# A nanobody against a glutaredoxin domain-containing protein

The target, a glutaredoxin domain-containing protein from Gammaproteobacteria: MSDITIYSRTPCGYCSLAKRLLKDRGLAFHEVDLTTQSNIERELVTRTGQRTVPQIFIGDRFIGGYTELALLIRDGRLTSMLAG

The starting nanobody: QVQLVESGGGSVQAGGSLRLSCAASGTPVSHLNIGWFRQAPGKEREGVAALNTIRDEPYYADSVKGRFTVSLDNAKNTVYLQMNSLKPEDTALYYCAAADNFSGPPFDEDRYKYWGQGTQVTVSA

Computed backbone of the complex, before any changes:
């Protein structure tokens, strides 16, 4: 399956934490910084229904934010979702 | 390649119970956002219950709160809708639906990519 993408803003504490979680596990990710990207931000909010960051994707699949990422890592589901 | 097959529908008297099953194939059901919808004759299809499997958070329509329970069996790759205290107005064709992302309102049909064929529930007075 696919790459991990994090939509973020600067400053954003939970964005930093999400990126740290992935880096600590050796997982690559793409970051899209929304701070000056209002068109992308608007499209993202329409797509996900959320205004907050981080917003995290596996390929086209929206997983949620920091809390969801942490849950998937804790119970081992992130690895299986990346594979499949 | 995700496929959903509902079962467990049937006829029951008011006050009775039924358990609907939704067997998933093609991916672990714990990787999917799950919804249950129903359509009564002459009515628009409506959301009944949903389960965010990442957060383990169920959602229910007001009309079924306290009577219906959604649950998950990972070993059987199956989602259940336990329907208690059934009423004639619960009579409908019930659909299992799934999304491979976890965005948006739980009962927004447009977010659900995979749909079962439906199983009929008939509740007689």
């Amino acid at each position: 399956m696919s790459d991990i993408t994090i939509y973020s803003r600067t400053p954003c504490g939970y964005c930093s934490l999400a990126k740290r979680l992935l880096k600590d596990r050796g997982l690559a990710f793409h970051e899209v910084d929304l701070t000056t990207q209002s068109n992308i931000e608007r499209e993202l909010v329409t797509r996900t229904g959320q205004r907050t960051v981080p917003q995290i994707f596996i390929g086209d699949r929206f997983i949620g934010g920091y809390t969801e990422l942490a849950l998937l890592i804790r119970d081992g589901r992130l690895t299986s979702m990346l594979a499949g | 390649q995700v496929q959903l097959v509902e079962s467990g529908g049937g006829s029951v008297q008011a006050g009775g119970s039924l358990r609907l099953s939704c067997a998933a194939s093609g991916t672990p059901v714990s990787h999917l956002n799950i919804g249950w919808f129903r359509q009564a004759p002459g009515k628009e299809r409506e959301g009944v219950a949903a389960l965010n499997t990442i957060r383990d958070e169920p959602y229910y329509a007001d009309s079924v709160k306290g009577r219906f329970t959604v649950s998950l069996d990972n070993a059987k790759n199956t989602v259940y809708l336990q329907m208690n205290s059934l009423k004639p107005e619960d009579t409908a064709l019930y659909y299992c639906a799934a999304a491979d992302n976890f965005s948006g309102p739980p009962f927004d049909e447009d977010r659900y990519k995979y749909w079962g064929q439906g199983t009929q529930v008939t509740v007689s007075a």

The site centres on the target strand from Arg61 to Gly64. Arg47 and Thr48 lie to one side, and the helical residues Glu68, Leu72, Arg77, Ser80 and Met81 form the rest of the main surface. In the starting design, the binder's CDR3 runs along the strand and reaches Thr48, CDR2 covers Ile63, Glu68 and Leu72, and CDR1 rests on Ser80 and Met81. Residues are numbered sequentially along each chain, not by an antibody scheme. All structures and binding outcomes here come from computation, not measurement.

Mutant 1. Three CDR3 replacements, asparagine 101 to tyrosine, proline 105 to glycine and arginine 111 to glutamate, are predicted to be very damaging. Beforehand, Asn101 lies against the target's Arg61 and Phe62, Arg111 hydrogen-bonds to the backbone of Arg47, and Pro105 has no steady contact. The mutant cannot be placed reliably, so added bulk, a looser loop and reversed charge all remain possible causes.

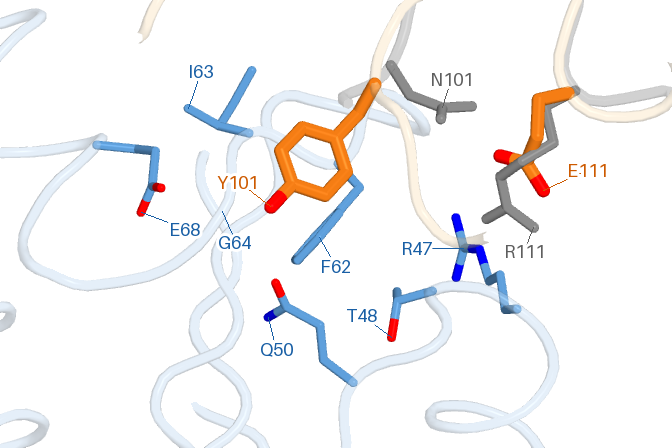
Asparagine 101 to tyrosine and arginine 111 to glutamate, laid onto the earlier pose near Arg47 and Phe62, with old side chains gray, new ones orange and target residues blue. The close-ups each come from a single predicted structure, whose polar contacts are dashed; some don't hold up in repeat predictions, and the text doesn't count them.

Mutant 2. Changing isoleucine 54 to tyrosine in CDR2 gives a large predicted loss. Ile54 nestles among the target's Ile63, Glu68 and Leu72 while its backbone bonds to Arg77. With tyrosine no convincing complex forms, which suggests that this largely nonpolar patch cannot accommodate a long ring with a polar tip.

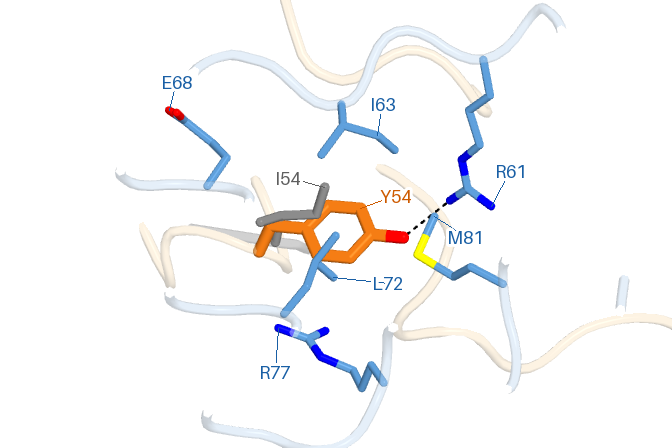
Isoleucine 54 to tyrosine, with the target's Ile63, Glu68, Leu72 and Arg77.

Mutant 3. With threonine 53 to asparagine, also in CDR2, the nanobody is far less likely to bind, by the model. Thr53 makes a backbone hydrogen bond to the target's Arg77, and the mutant has no dependable binding position. A backbone contact does not explain this sensitivity, though the branched threonine may help shape the loop.

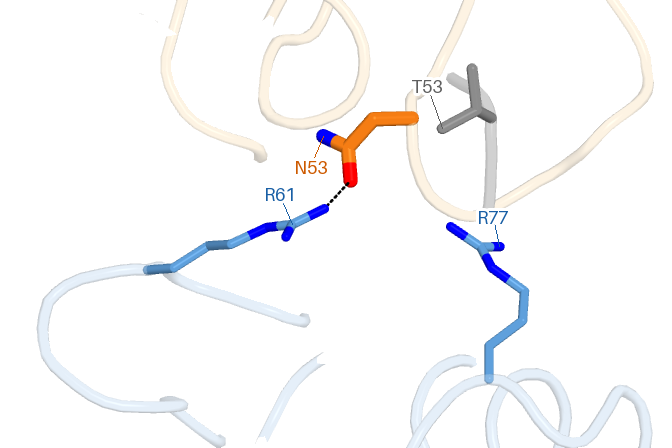
Threonine 53 to asparagine, near the target's Arg61 and Arg77.

Mutant 4. The CDR2 replacement of arginine 55 to leucine underperforms badly in silico. Arg55 lies along the target's Glu68 and forms a salt bridge with it. Leucine offers that carboxylate neither charge nor hydrogen bonds, a likely reason why the model finds no settled complex.

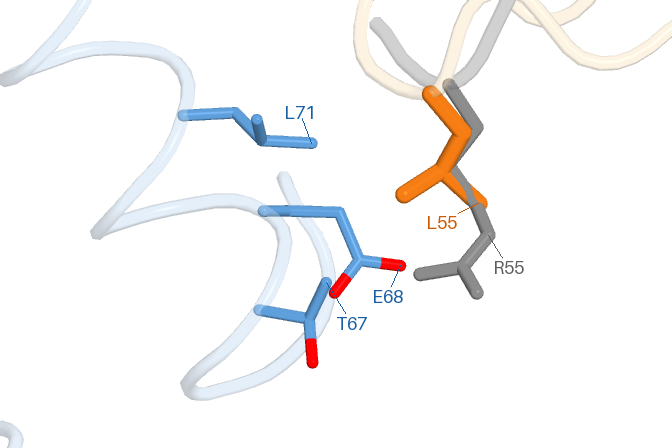
Arginine 55 to leucine, beside the target's Thr67, Glu68 and Leu71.

Mutant 5. Combining arginine 55 to isoleucine, serine 103 to asparagine and glycine 104 to serine is predicted to be severely damaging. In the starting CDR3, Ser103 touches the target's Thr48 and Phe62, and Gly104 bonds to Thr48 backbone to backbone. No reliable arrangement remains. Removing the Glu68 salt bridge could be enough, so the CDR3 replacements cannot be judged separately.

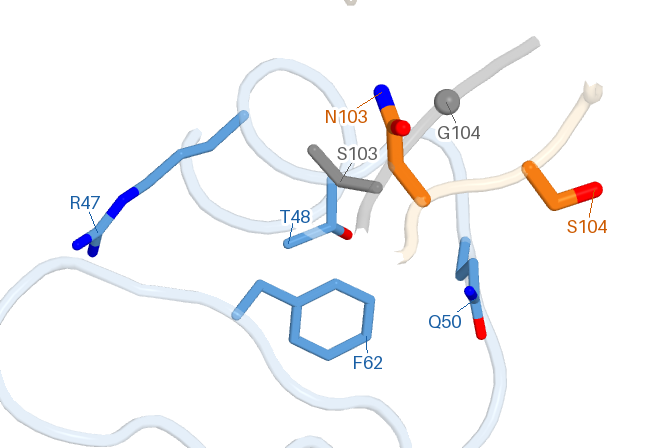
Serine 103 to asparagine and glycine 104 to serine, with the target's Thr48, Gln50 and Phe62.

Mutant 6. Aspartate 108 to arginine in CDR3 is predicted to be tolerated, with essentially no change. Neither side chain has a lasting contact with the target, which probably explains why reversing the charge matters so little. The starting nanobody remains the best design so far.

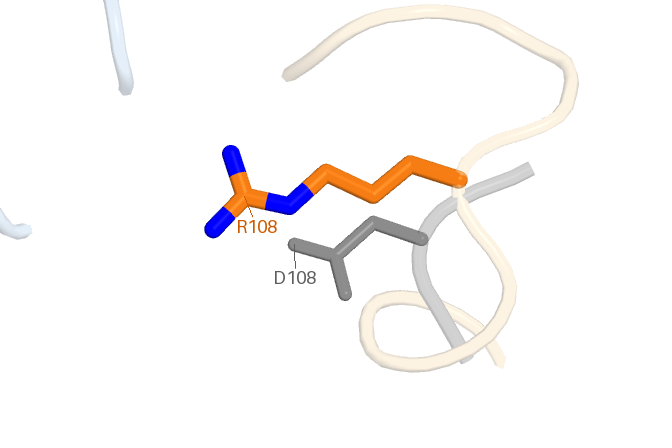
Aspartate 108 to arginine, with no target residue close enough to draw.

Mutant 7. A mutant carrying isoleucine 54 to valine, arginine 55 to glycine and serine 103 to glycine is predicted to bind far worse. These replacements trim side chains that meet the target's Ile63, Glu68 and Phe62, respectively, and the binder has no clear placement. Lost packing, lost charge and greater flexibility may all contribute.

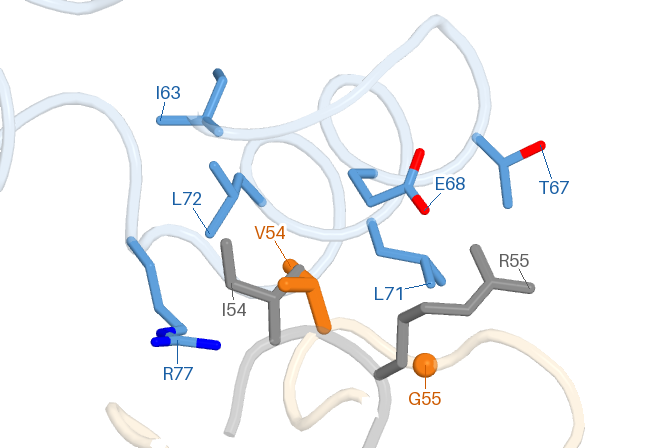
Isoleucine 54 to valine and arginine 55 to glycine, with the target's Ile63, Glu68 and Leu72.

Mutant 8. Histidine 31 to glutamate, aspartate 100 to glutamine and arginine 111 to lysine together bring a large predicted loss. His31 in CDR1 hydrogen-bonds to the target's Ser80 and rests against Met81, while Asp100 and Arg111 in CDR3 bond to Arg61 and Arg47. A carboxylate may suit the neighbourhood of Met81 poorly, but there is no trustworthy complex from which to assign blame.

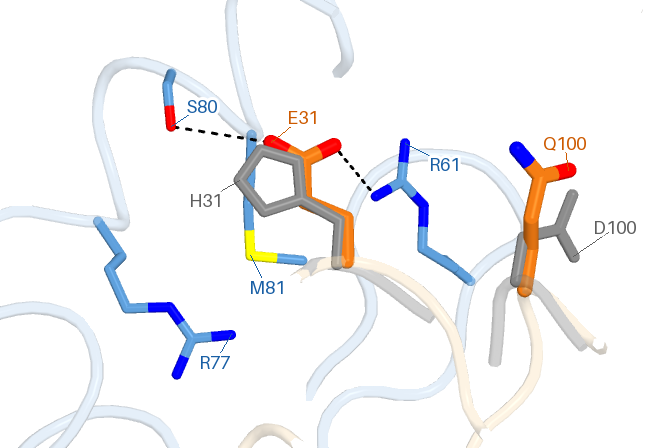
Histidine 31 to glutamate and aspartate 100 to glutamine, near the target's Arg61, Ser80 and Met81.

Mutant 9. Proline 105 to arginine in CDR3 is predicted to be advantageous. Neither residue contacts the target steadily at this stage, but the binder's Arg111 gains a hydrogen bond to the backbone of the target's Thr46. The benefit may be indirect, with the loop adjusting once proline's ring is gone. Arg105 is carried forward.

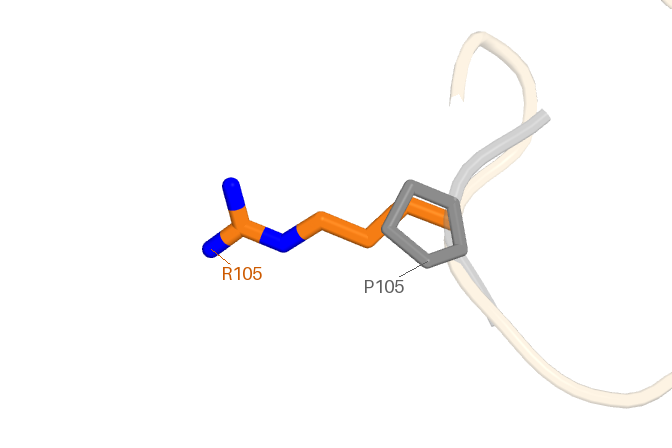
Proline 105 to arginine, with no target residue near enough to show.

Mutant 10. Changing aspartate 100 to glutamate, asparagine 101 to leucine and phenylalanine 102 to tryptophan makes binding much less likely, by the model. This CDR3 stretch follows the target strand, with Phe102 pairing its backbone with the target's Phe62 and leaning on Ile63. The mutant finds no stable placement, perhaps because larger side chains crowd that close pairing.

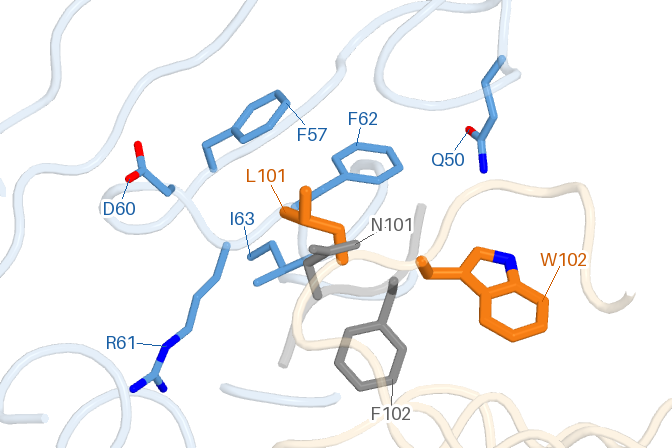
Asparagine 101 to leucine and phenylalanine 102 to tryptophan, with the target's Arg61, Phe62 and Ile63.

Mutant 11. With asparagine 101 to serine, the nanobody outperforms the best design so far in silico. Where Asn101 rests against the target's Arg61 and Phe62, Ser101 hydrogen-bonds to the Phe62 backbone. A short hydroxyl side chain appears to fit the strand edge well enough to offset the loss of Arg111's bonds to the target's Thr46 and Arg47. Ser101 is kept alongside Arg105.

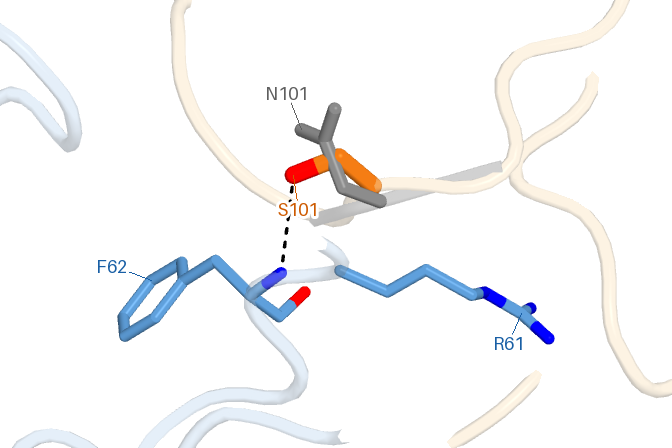
Asparagine 101 to serine, beside the target's Arg61 and Phe62.

Mutant 12. Isoleucine 54 to methionine, phenylalanine 102 to glutamine and serine 103 to valine are jointly predicted to be very damaging. Ile54, which now also reaches the target's Leu71, shares the surface of Ile63 with Phe102, while Ser103 meets Thr48 and Phe62. No credible complex emerges. Flexible methionine and polar glutamine may cover the nonpolar patch less well, although valine could also be responsible.

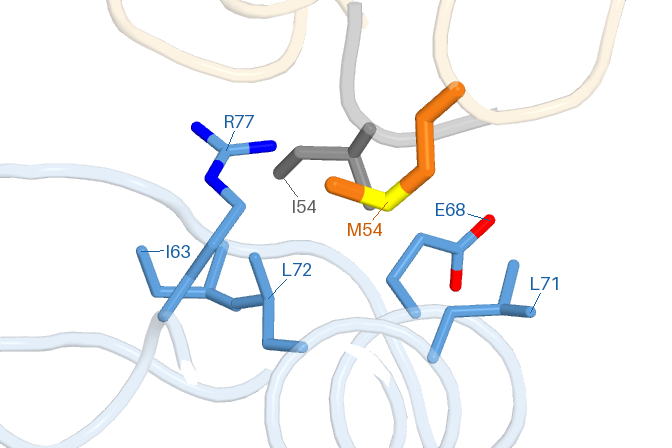
Isoleucine 54 to methionine, among the target's Ile63, Glu68, Leu71 and Leu72.

Mutant 13. The mutant with aspartate 100 to glutamine alone is predicted to bind worse. Gln100 keeps the backbone hydrogen bond and the packing against the target's Arg61, but the binder's Ser103 loses touch with Thr48. Aspartate's negative charge may be useful near arginine, though no salt bridge is modelled. Asp100 stays.

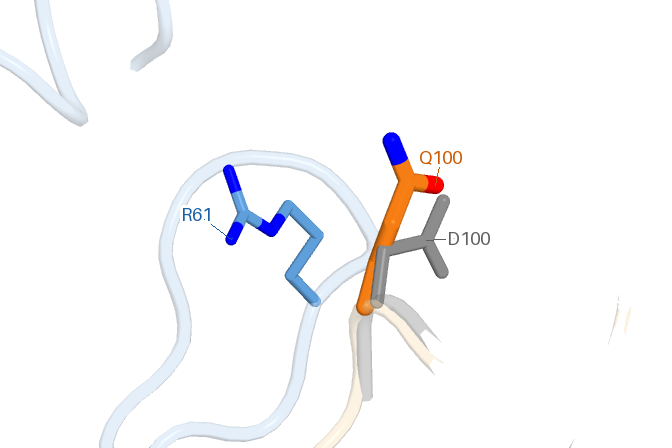
Aspartate 100 to glutamine, next to the target's Arg61.

Mutant 14. Histidine 31 to leucine, glycine 104 to arginine and glutamate 109 to alanine together give a predicted gain. Leu31 gives up the hydrogen bond to the target's Ser80 but packs against Arg77 as well as Ser80 and Met81. Gly104 by now only grazes the target's Thr48, whereas Arg104 bonds to it backbone to backbone, lies along Gly49 and Gln50, hydrogen-bonds to Gln50 and forms a salt bridge with Glu68. Position 109 has no steady contact in either form. Elsewhere, Ser101 adds a bond to the target's Asp60 backbone and packing on Phe62, Phe102 reaches Met81, and Ser103 leaves Thr48. Arginine's reach and leucine's nonpolar surface plausibly both help, but neither is tested alone. All three replacements are carried forward.

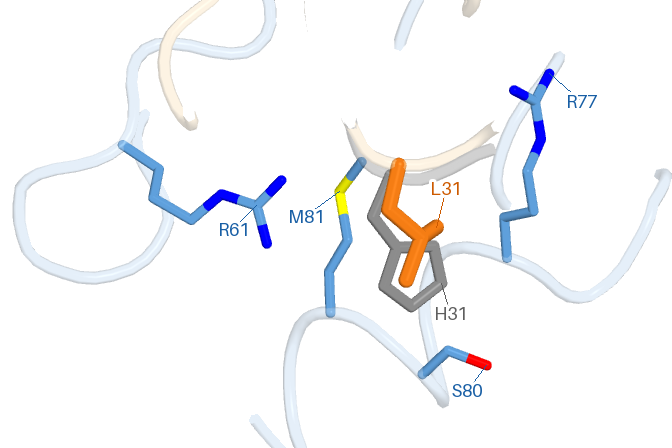
Histidine 31 to leucine, with the target's Arg61, Arg77, Ser80 and Met81.

Mutant 15. The combination of aspartate 100 to arginine, arginine 104 to lysine and arginine 111 to aspartate underperforms heavily in silico. It puts a positive charge at a position beside the target's Arg61 and removes the guanidinium group that engages Gln50 and Glu68. Either could explain the lack of a well-defined complex. Arg111 only brushes the target's Arg47 beforehand, but its replacement cannot be ruled out.

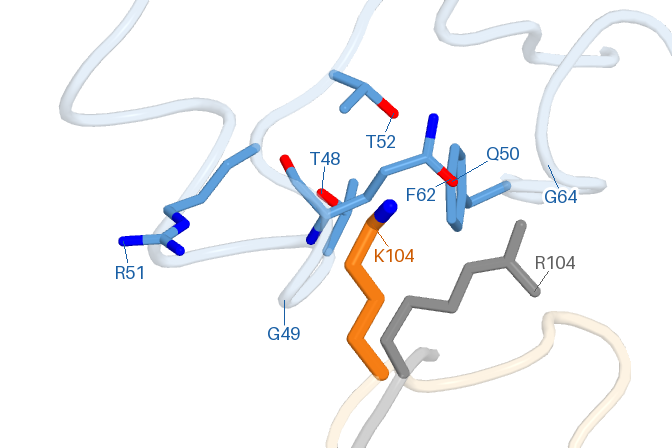
Arginine 104 to lysine, laid onto the earlier pose near the target's Thr48, Gly49 and Gln50.

Mutant 16. With leucine 31 to histidine, serine 101 to tyrosine and alanine 109 to glutamate, the nanobody is predicted to bind far worse. The model cannot settle on a complex. His31 and Glu109 both occur in earlier designs that do dock, so suspicion falls on Tyr101, also present in mutant 1. Its ring is probably too large for the spot where serine bonds to the target's Asp60 and Phe62 backbones.

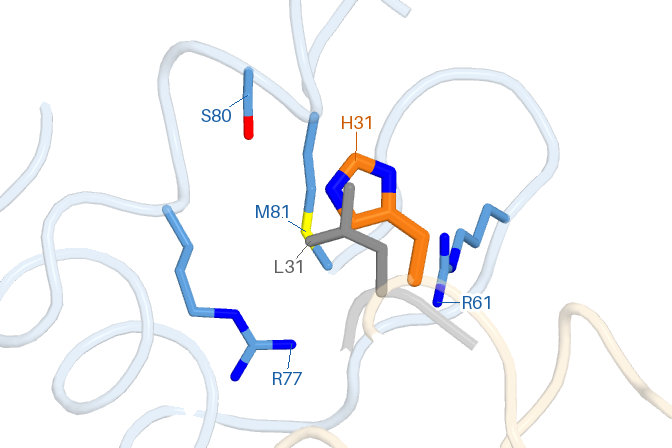
Leucine 31 to histidine, near the target's Arg77, Ser80 and Met81.

Mutant 17. Serine 30 to tyrosine, arginine 55 to tyrosine and phenylalanine 102 to tryptophan, one in each CDR, produce a large predicted loss. The binder shifts on the target. Tyr30 loses the backbone bond to Arg77, Tyr55 touches Leu71 but trades the Glu68 salt bridge for a hydrogen bond, and Trp102 keeps its strand pairing while spreading toward Gly64 and Glu68 and away from Met81. The binder's Leu31 loses its packing, and its Asp56 comes close to the target's like-charged Asp75. The new aromatic contacts apparently do not repay these costs, and the replacements are dropped.

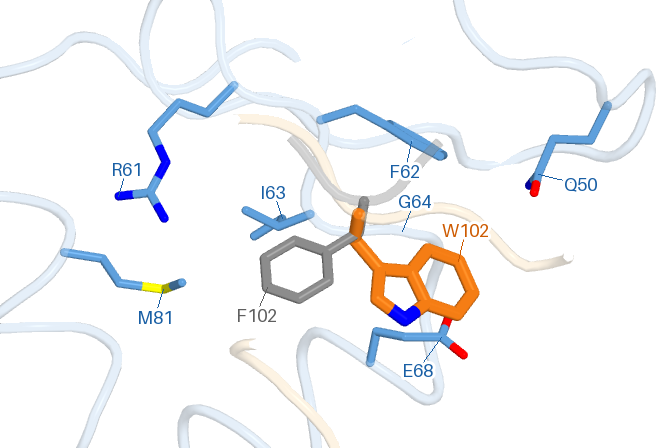
Phenylalanine 102 to tryptophan, with the target's Phe62, Ile63, Gly64, Glu68 and Met81.

The best design overall is mutant 14, which carries Leu31, Ser101, Arg104, Arg105 and Ala109. It has a confidently modelled interface and is predicted to bind far better than the start.

Its sequence: QVQLVESGGGSVQAGGSLRLSCAASGTPVSLLNIGWFRQAPGKEREGVAALNTIRDEPYYADSVKGRFTVSLDNAKNTVYLQMNSLKPEDTALYYCAAADSFSRRPFDADRYKYWGQGTQVTVSA

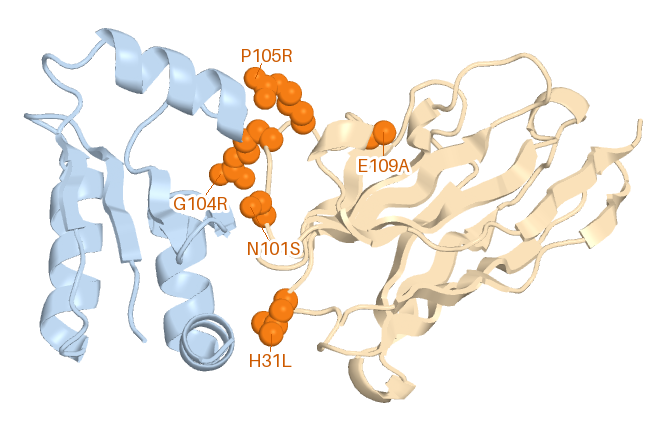
The whole final complex, with the target pale blue, the binder pale orange and the side chains that differ from the start as orange spheres.

The predictions favor a binder whose CDR3 lies closely along the target strand. That means aspartate at 100 beside Arg61, a small hydrogen-bonding serine at 101, and phenylalanine at 102 pairing with Phe62 and covering Ile63 and Met81. In CDR2, single replacements support keeping threonine at 53, compact aliphatic isoleucine at 54 for the patch around Ile63 and Leu72, and positively charged arginine at 55 for Glu68.

Leucine at 31 against the target's Ser80 and Met81, and arginine at 104 reaching Gln50 and Glu68, are favored as part of a group. Arginine at 105 is a predicted gain on its own, and in the final complex it bonds to the backbones of the target's Val45 and Thr46 and rests on Thr46 and Gly49. Binder position 108 appears to have some freedom.

The predictions argue against tyrosine at 54, asparagine at 53, glutamine at 100 and removing the charge at 55. With less certainty, because those replacements come in groups, they also disfavor bulky residues at 101 and tryptophan at 102.